# Fitting a helix against a phage integrase

The surface covered by this minibinder was a stretch of beta sheet on a phage integrase from Pseudomonadota, together with neighbouring loops and helical turns. It offered an aromatic patch in the middle, several positively charged side chains, and a loop at either end.

The target sequence, which may be a single domain of the protein, was: MALSYVKVRAAQPEIKVYKLADDEGMVLLVHPNGSKYWRLRYRFGGKEKILALGKYSEVSLADARARRDEARKLLAIWKVAPKYFPIMNS

The starting binder was: MSKKELEKELERRIAKKQQKIANAIAKAIRDAAKTAGKLAAIVNSPDAKSPAGWEKLRKTQLKGFIKAMSDFLDILELEADLGMLQDELRTVRQ

Modelled complex:
Amino acid sequence: MALSYVKVRAAQPEIKVYKLADDEGMVLLVHPNGSKYWRLRYRFGGKEKILALGKYSEVSLADARARRDEARKLLAIWKVAPKYFPIMNS
Amino acid sequence: MSKKELEKELERRIAKKQQKIANAIAKAIRDAAKTAGKLAAIVNSPDAKSPAGWEKLRKTQLKGFIKAMSDFLDILELEADLGMLQDELRTVRQ
């Protein structure tokens, strides 16, 4: 289920770090000290990886989603690069 | 855990993460050197300019590129983890 502005703002720290899921691999990491970080889970070269998208509230939910979309576009290009890298003409 | 104990623990984790980053950079350099060695071997082979030689060269270059990108992405992940730890330490020291 996608996050909302209200859910992001209201998320409270707990004893351990926890994550709230948004769509398309993005999560909000909520640290016990109250800090909240935007992260994107993705796969590359058969490995699960994480990309930092910024810190809430410096980066809003809308801004984080835009960064997610940009990152996912770039990663999609890199995933298909072996198929679309012909012998260079230069 | 006291403020001083938390500060020392965070400093330890930061030092450990910095070492992991140094190790990841060293791995990236070793992987690049390995790819360069493979490319040199192909260029110096008897069939270097044949269609088979060109295909092997292309395949090796693409594999090397993917490995380099994977290594770079691993370093970015570690740098983000380090940044989080540094933010935590700054908060503790306030």

The binder's second helix lay across this surface and carried every substitution we will consider. All the structures and binding effects came from computation, and none from measurement. Each candidate was built on the best design so far, and its substitutions were carried forward only if it ranked higher.

## The histidine and the aromatic patch

We begin with F65Y and E88Y. The binder's Phe65 had no lasting contact with the target, while its Glu88 lay against the target's His31 and hydrogen-bonded to it. This candidate was predicted to engage the target more strongly than the start did, and both substitutions were kept.

Tyr88 gave up the hydrogen bond but rested against the target's His31 and Asn33, whereas Tyr65 found no regular partner. A ring covering more of that surface was a plausible explanation, although neither substitution was tested alone.

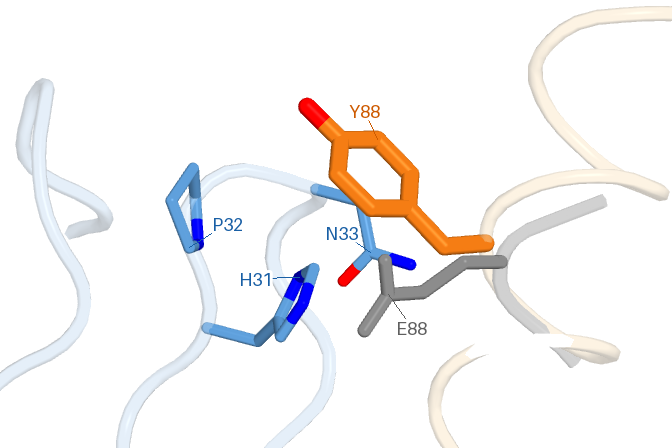
E88Y beside the target's His31, Pro32 and Asn33, with the old side chain in gray, the new one in orange and target residues in blue. Only one of the repeated predictions is pictured each time, with dashes for its possible hydrogen bonds; the description keeps to bonds found in a majority of the models.

The next candidate paired R58G with L73A. The binder's Arg58 only grazed the target's Pro86, and its Leu73 sat among the target's Tyr42, Phe44, Lys49 and Trp78. The best design so far remained by far the better predicted binder.

The candidate could not be placed reliably on the target. Alanine probably left a gap in the aromatic patch, though glycine at position 58 might also have loosened the helix.

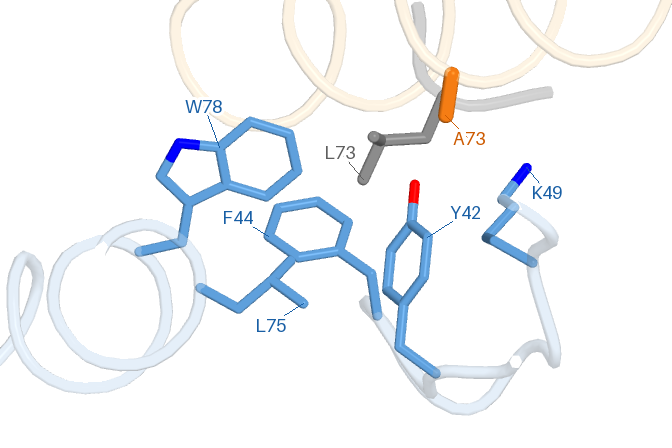
L73A with the target's Tyr42, Phe44, Lys49, Leu75 and Trp78.

Then came L62M, Y65F, M69R and L73Y together. On the binder, Leu62 touched the target's Pro82, Tyr65 had no regular partner, Met69 lay against the target's Phe44 and Trp78, and Leu73 occupied the aromatic patch. The combination was expected to make a much looser binder than the best design so far.

No dependable bound arrangement emerged. Arginine may have brought a charge into oily surroundings, and tyrosine may have been too bulky at position 73, but the four effects could not be separated.

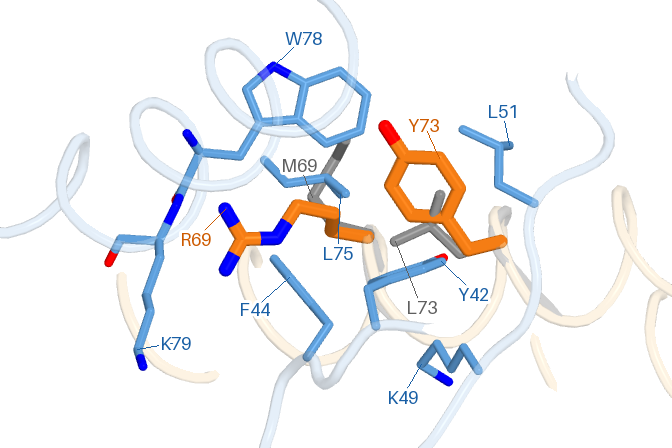
L73Y and M69R, laid onto the earlier design's pose, with target residues including Tyr42, Phe44, Lys49 and Trp78.

## The flank around the target's Pro82

Now consider L62G, which removed the binder side chain resting on the target's Pro82. In the model, this candidate engaged the target more strongly than the best design so far, and it took that design's place.

Gly62 hardly reached the proline, but the binder's Tyr65 now met the target's Ala81, and its Ile66 met Pro82. Glycine usually costs a helix some stability. Here, removing the leucine apparently repaid that cost by letting its neighbours settle against the target.

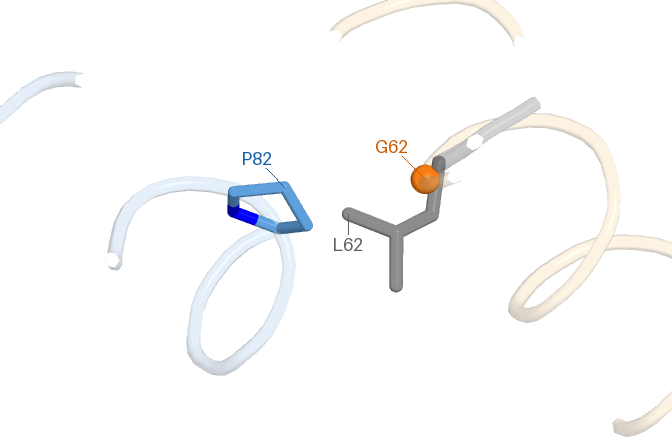
L62G beside the target's Pro82.

Another candidate combined W54Q, Y65A, S70D and Y88W. The binder's Trp54 had no persistent contact, while its Tyr65 lay on the target's Ala81 and Pro82 and hydrogen-bonded to the backbone of Trp78. The binder's Ser70 touched the target's Phe44 and hydrogen-bonded to Lys49, and its Tyr88 covered the target's His31 and Asn33. With these substitutions, the best design so far was outperformed in predicted binding, so all four were carried forward.

Gln54 reached the target's Ile87, Ala65 met its Phe85, and Trp88 spread over its His31, Pro32 and Asn33. Asp70 stayed against the target's Phe44 and formed salt bridges with Lys47 and Lys49. An acid near two lysines made chemical sense, as did a broader ring on the loop, but the credit belonged to the group.

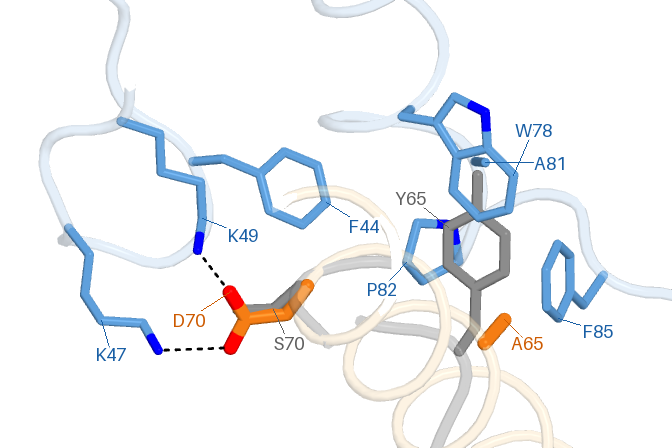
S70D and Y65A with the target's Phe44, Lys47, Lys49, Trp78, Ala81, Pro82 and Phe85.

## The strand backbone and the adjoining aromatics

E77M replaced a binder glutamate that lay against the target's Ile50 and hydrogen-bonded to its backbone. Relative to the best design so far, the prediction was a far looser binder.

The model found no convincing placement for it. Methionine could offer similar length and a surface for packing, but no carboxylate, which suggested that the backbone hydrogen bond or the negative charge mattered here.

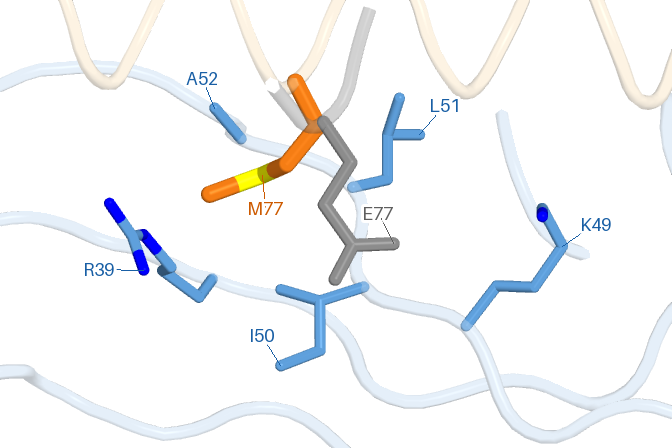
E77M with the target's Arg39, Lys49, Ile50, Leu51 and Ala52.

Q54V, L73F, E77G and T91S came as a set. Toward the ends of the interface, the binder's Gln54 and Thr91 touched the target's Ile87 and Asn33, respectively. In the middle, Leu73 met the target's Tyr42, Phe44 and Lys49, and Glu77 held the target's Ile50. This candidate was computed to engage the target far less strongly than the best design so far.

Its position was too uncertain to assign contacts. Losing the glutamate might have been enough, and phenylalanine may also have crowded the patch.

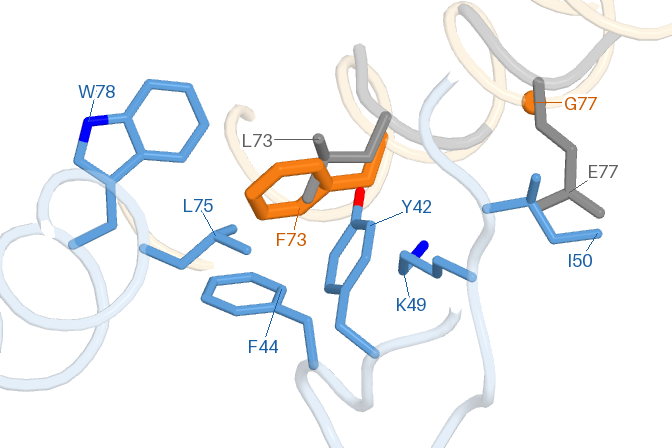
L73F and E77G with the target's Tyr42, Phe44, Lys49, Ile50, Leu75 and Trp78.

What about L73I alone? It exchanged the binder leucine lying against the target's Tyr42, Phe44 and Lys49 for its isomer. The best design so far stayed the better predicted binder, by a wide margin.

The candidate had no trustworthy bound structure. Isoleucine matches leucine in size and oiliness but branches closer to the backbone, so the patch seemed to select for shape. That reading also fitted the candidates carrying alanine, tyrosine and phenylalanine there.

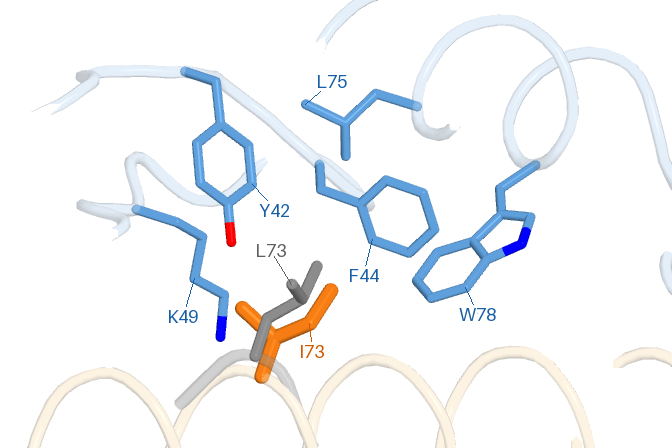
L73I with the target's Tyr42, Phe44, Lys49, Leu75 and Trp78.

We turn to E77R with D87E. The binder's Glu77 bonded to the backbone of the target's Ile50, while its Asp87 made a hydrogen bond to the target's Tyr37 and a salt bridge with Lys55. The pair was predicted to make a much looser binder than the best design so far.

Where this candidate would sit was unresolved. Arginine could not accept the backbone hydrogen bond and brought positive charge toward a basic surface, making it the likelier cause, though the longer acid at position 87 may have contributed.

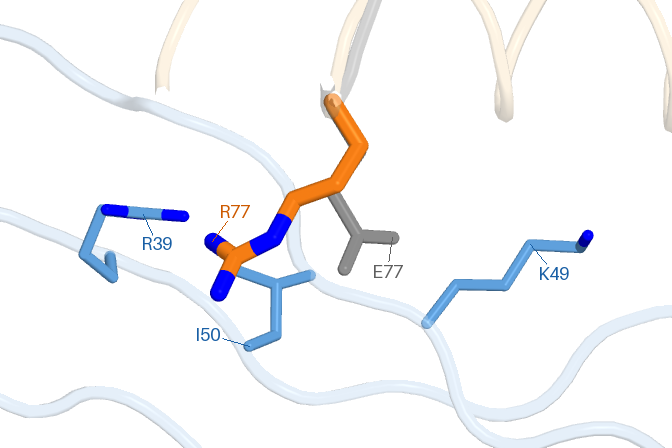
E77R, laid onto the earlier design's pose, with the target's Arg39, Lys49 and Ile50.

The following candidate carried Q54M, D74I, E77D and A80L. The binder's Gln54 touched the target's Ile87, Asp74 formed a salt bridge with the target's Lys49, Glu77 held the target's Ile50, and Ala80 brushed the target's Ala52. Its modelled engagement was far weaker than that of the best design so far.

No reliable complex was obtained. Aspartate kept the charge at position 77 but may have been too short to reach the backbone. The lost salt bridge and the added bulk at position 80 were also possible causes.

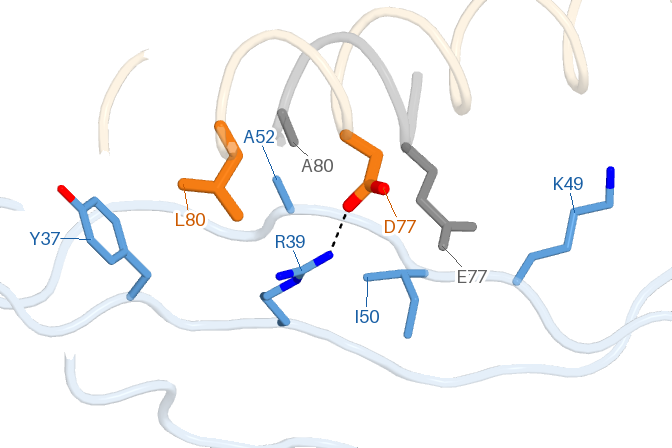
E77D and A80L with the target's Tyr37, Arg39, Lys49, Ile50 and Ala52.

## The lysine pair and the C-terminal loop

D70Y changed the binder aspartate that touched the target's Phe44 and bridged its Lys47 and Lys49. The predictions left the best design so far as much the better binder.

Tyr70 lay against the target's Phe44 and Gly45, without either salt bridge, and the binder shifted. Its Ile66 moved from the target's Phe44 to Trp78, and its Glu77 paired with the target's Lys49. Since serine had been workable at position 70, the ring's bulk probably mattered alongside the lost charge.

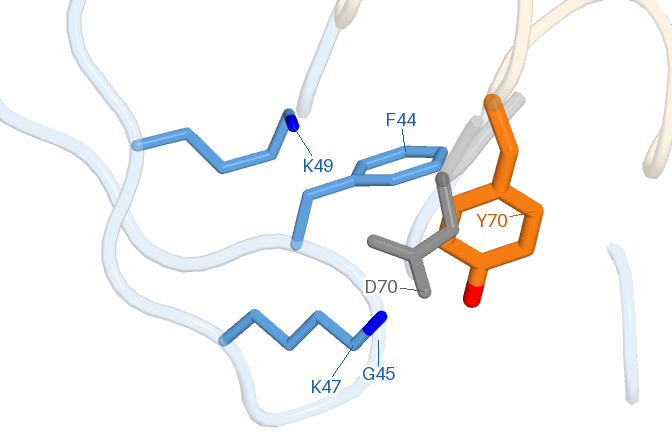
D70Y with the target's Phe44, Gly45, Lys47 and Lys49.

R58Y replaced a binder arginine that by now skimmed the target's Pro82, Lys83, Phe85 and Ile87. It was expected to make the binder neither appreciably tighter nor looser than the best design so far, and it was not kept.

Tyr58 made only glancing contact with the target's Phe85. Neither side chain appeared to contribute much at this edge.

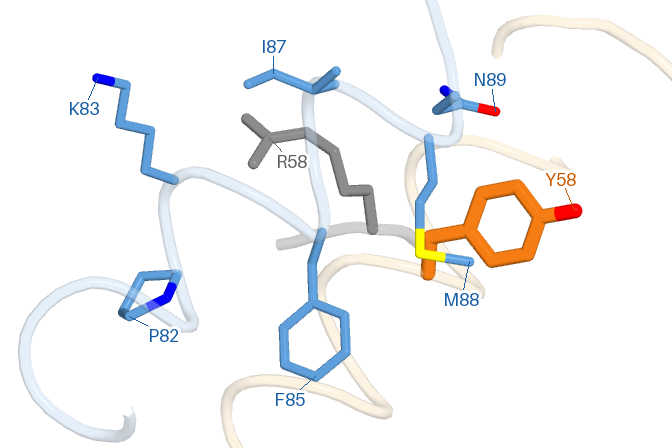
R58Y with target residues including Pro82, Lys83, Phe85 and Ile87.

D74E added one methylene group to the binder acid that paired with the target's Lys49. This candidate was predicted to engage the target far less strongly than the best design so far did.

Glu74 held no consistent target contact, and the binder's Ile66 lost its packing against the target's Phe44. Charge alone was apparently insufficient, and the salt bridge seemed to depend on where the shorter side chain placed it.

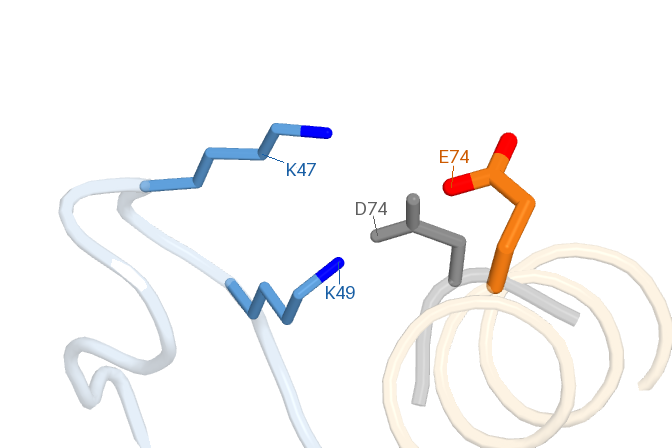
D74E beside the target's Lys47 and Lys49.

Next, take Q61Y, I66M, D70G and E77K. The binder's Gln61 just reached the target's Phe85 and Pro86, and its Ile66 rested on the target's Phe44 and Pro82. Its Asp70 bridged the lysine pair, and its Glu77 bonded to the strand backbone. Against this candidate, the best design so far kept a large lead in computed binding.

The model could not settle on a bound position. Removing two acids and adding a lysine opposite a basic surface was a likely reason, and the effects at positions 61 and 66 remained unknown.

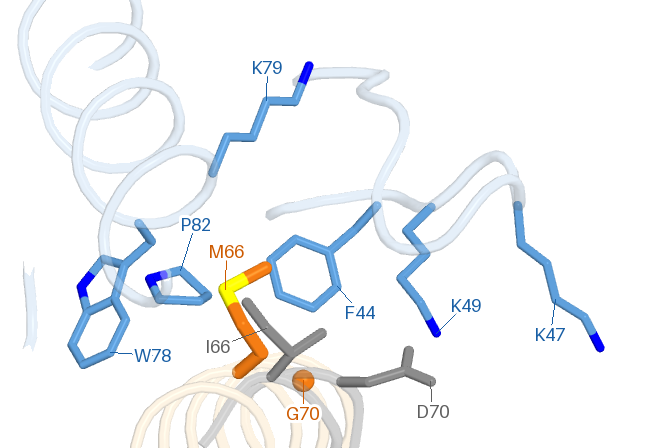
I66M and D70G with target residues including Phe44, Lys47, Lys49, Trp78 and Pro82.

D74I, previously part of a group, was also tried alone, replacing the binder aspartate paired with the target's Lys49. It gave a far looser predicted binder than the best design so far.

No placement was secure enough to interpret. Isoleucine could not form the salt bridge, and glutamate had also lost it, so both results pointed to that interaction.

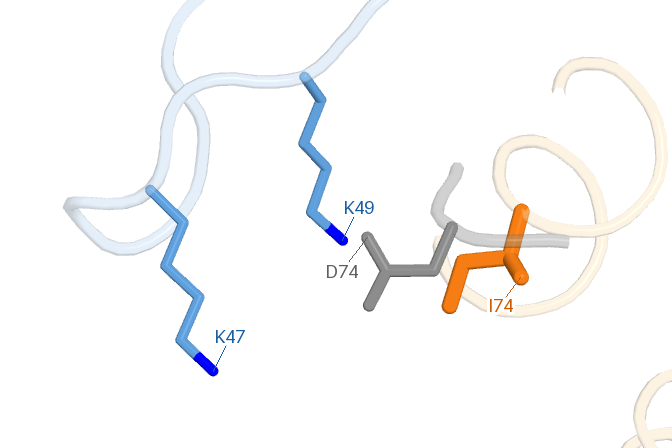
D74I beside the target's Lys47 and Lys49.

Q54H and Q61E altered two binder glutamines, the first lying on the target's Ile87 and the second lightly touching its Phe85 and Pro86. The candidate was modelled as engaging the target about as strongly as the best design so far, which stayed in place.

Neither His54 nor Glu61 kept a regular target contact, while the binder's Ile66 gained one with the target's Trp78. The loop contacts were perhaps worth little, or the new packing made up for them.

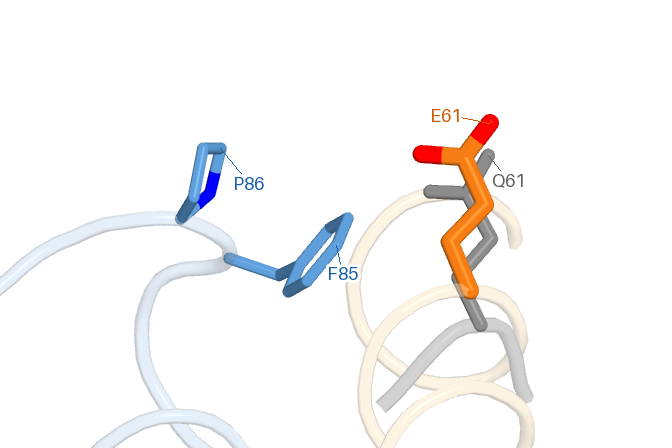
Q61E beside the target's Phe85 and Pro86.

## The whole interface

The best design overall was the candidate that introduced W54Q, Y65A, S70D and Y88W. Its sequence was: MSKKELEKELERRIAKKQQKIANAIAKAIRDAAKTAGKLAAIVNSPDAKSPAGQEKLRKTQGKGAIKAMDDFLDILELEADLGMLQDWLRTVRQ

It differed from the start by W54Q, L62G, F65A, S70D and E88W. It ranked far above the start in predicted binding, and its interface was modelled with confidence.

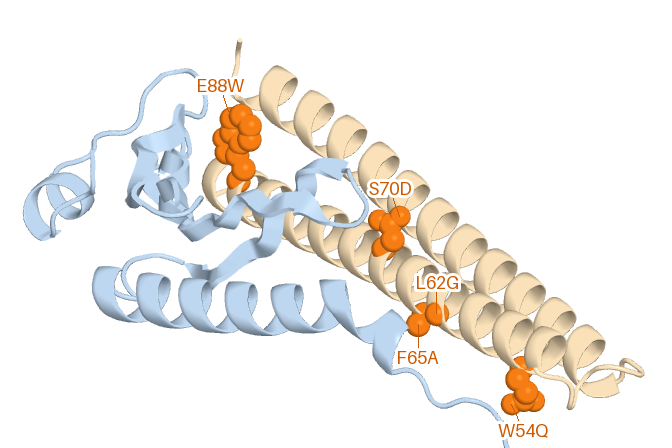
The whole final complex, with the target in pale blue, the binder in pale orange and the side chains that differ from the start as orange spheres.

So what did this target want? The predictions favored a helix with a precisely fitted centre: Leu73 against the target's Tyr42 and Phe44, Asp74 paired with the target's Lys49, and Glu77 bonded to the backbone of the target's Ile50. Single substitutions supported each of these. A small polar residue suited position 70, where aspartate reached both target lysines.

Around that centre, the binder's hydrophobic Ile66 and Met69 covered the target's Phe44, and its Met84 lay on the target's Leu29 and Tyr37. Its Asp81 and Asp87 paired with the target's Arg39 and Lys55, respectively. None of those was tested alone. Toward the ends, the predictions favored glycine over leucine at position 62 and, within groups of substitutions, an aromatic ring at 88 and alanine at 65. Positions 54, 58 and 61 tolerated some variety.

The predictions argued against a bulky ring at position 70, against removing or reversing the central negative charges, and against even such close replacements as isoleucine at 73 or glutamate at 74.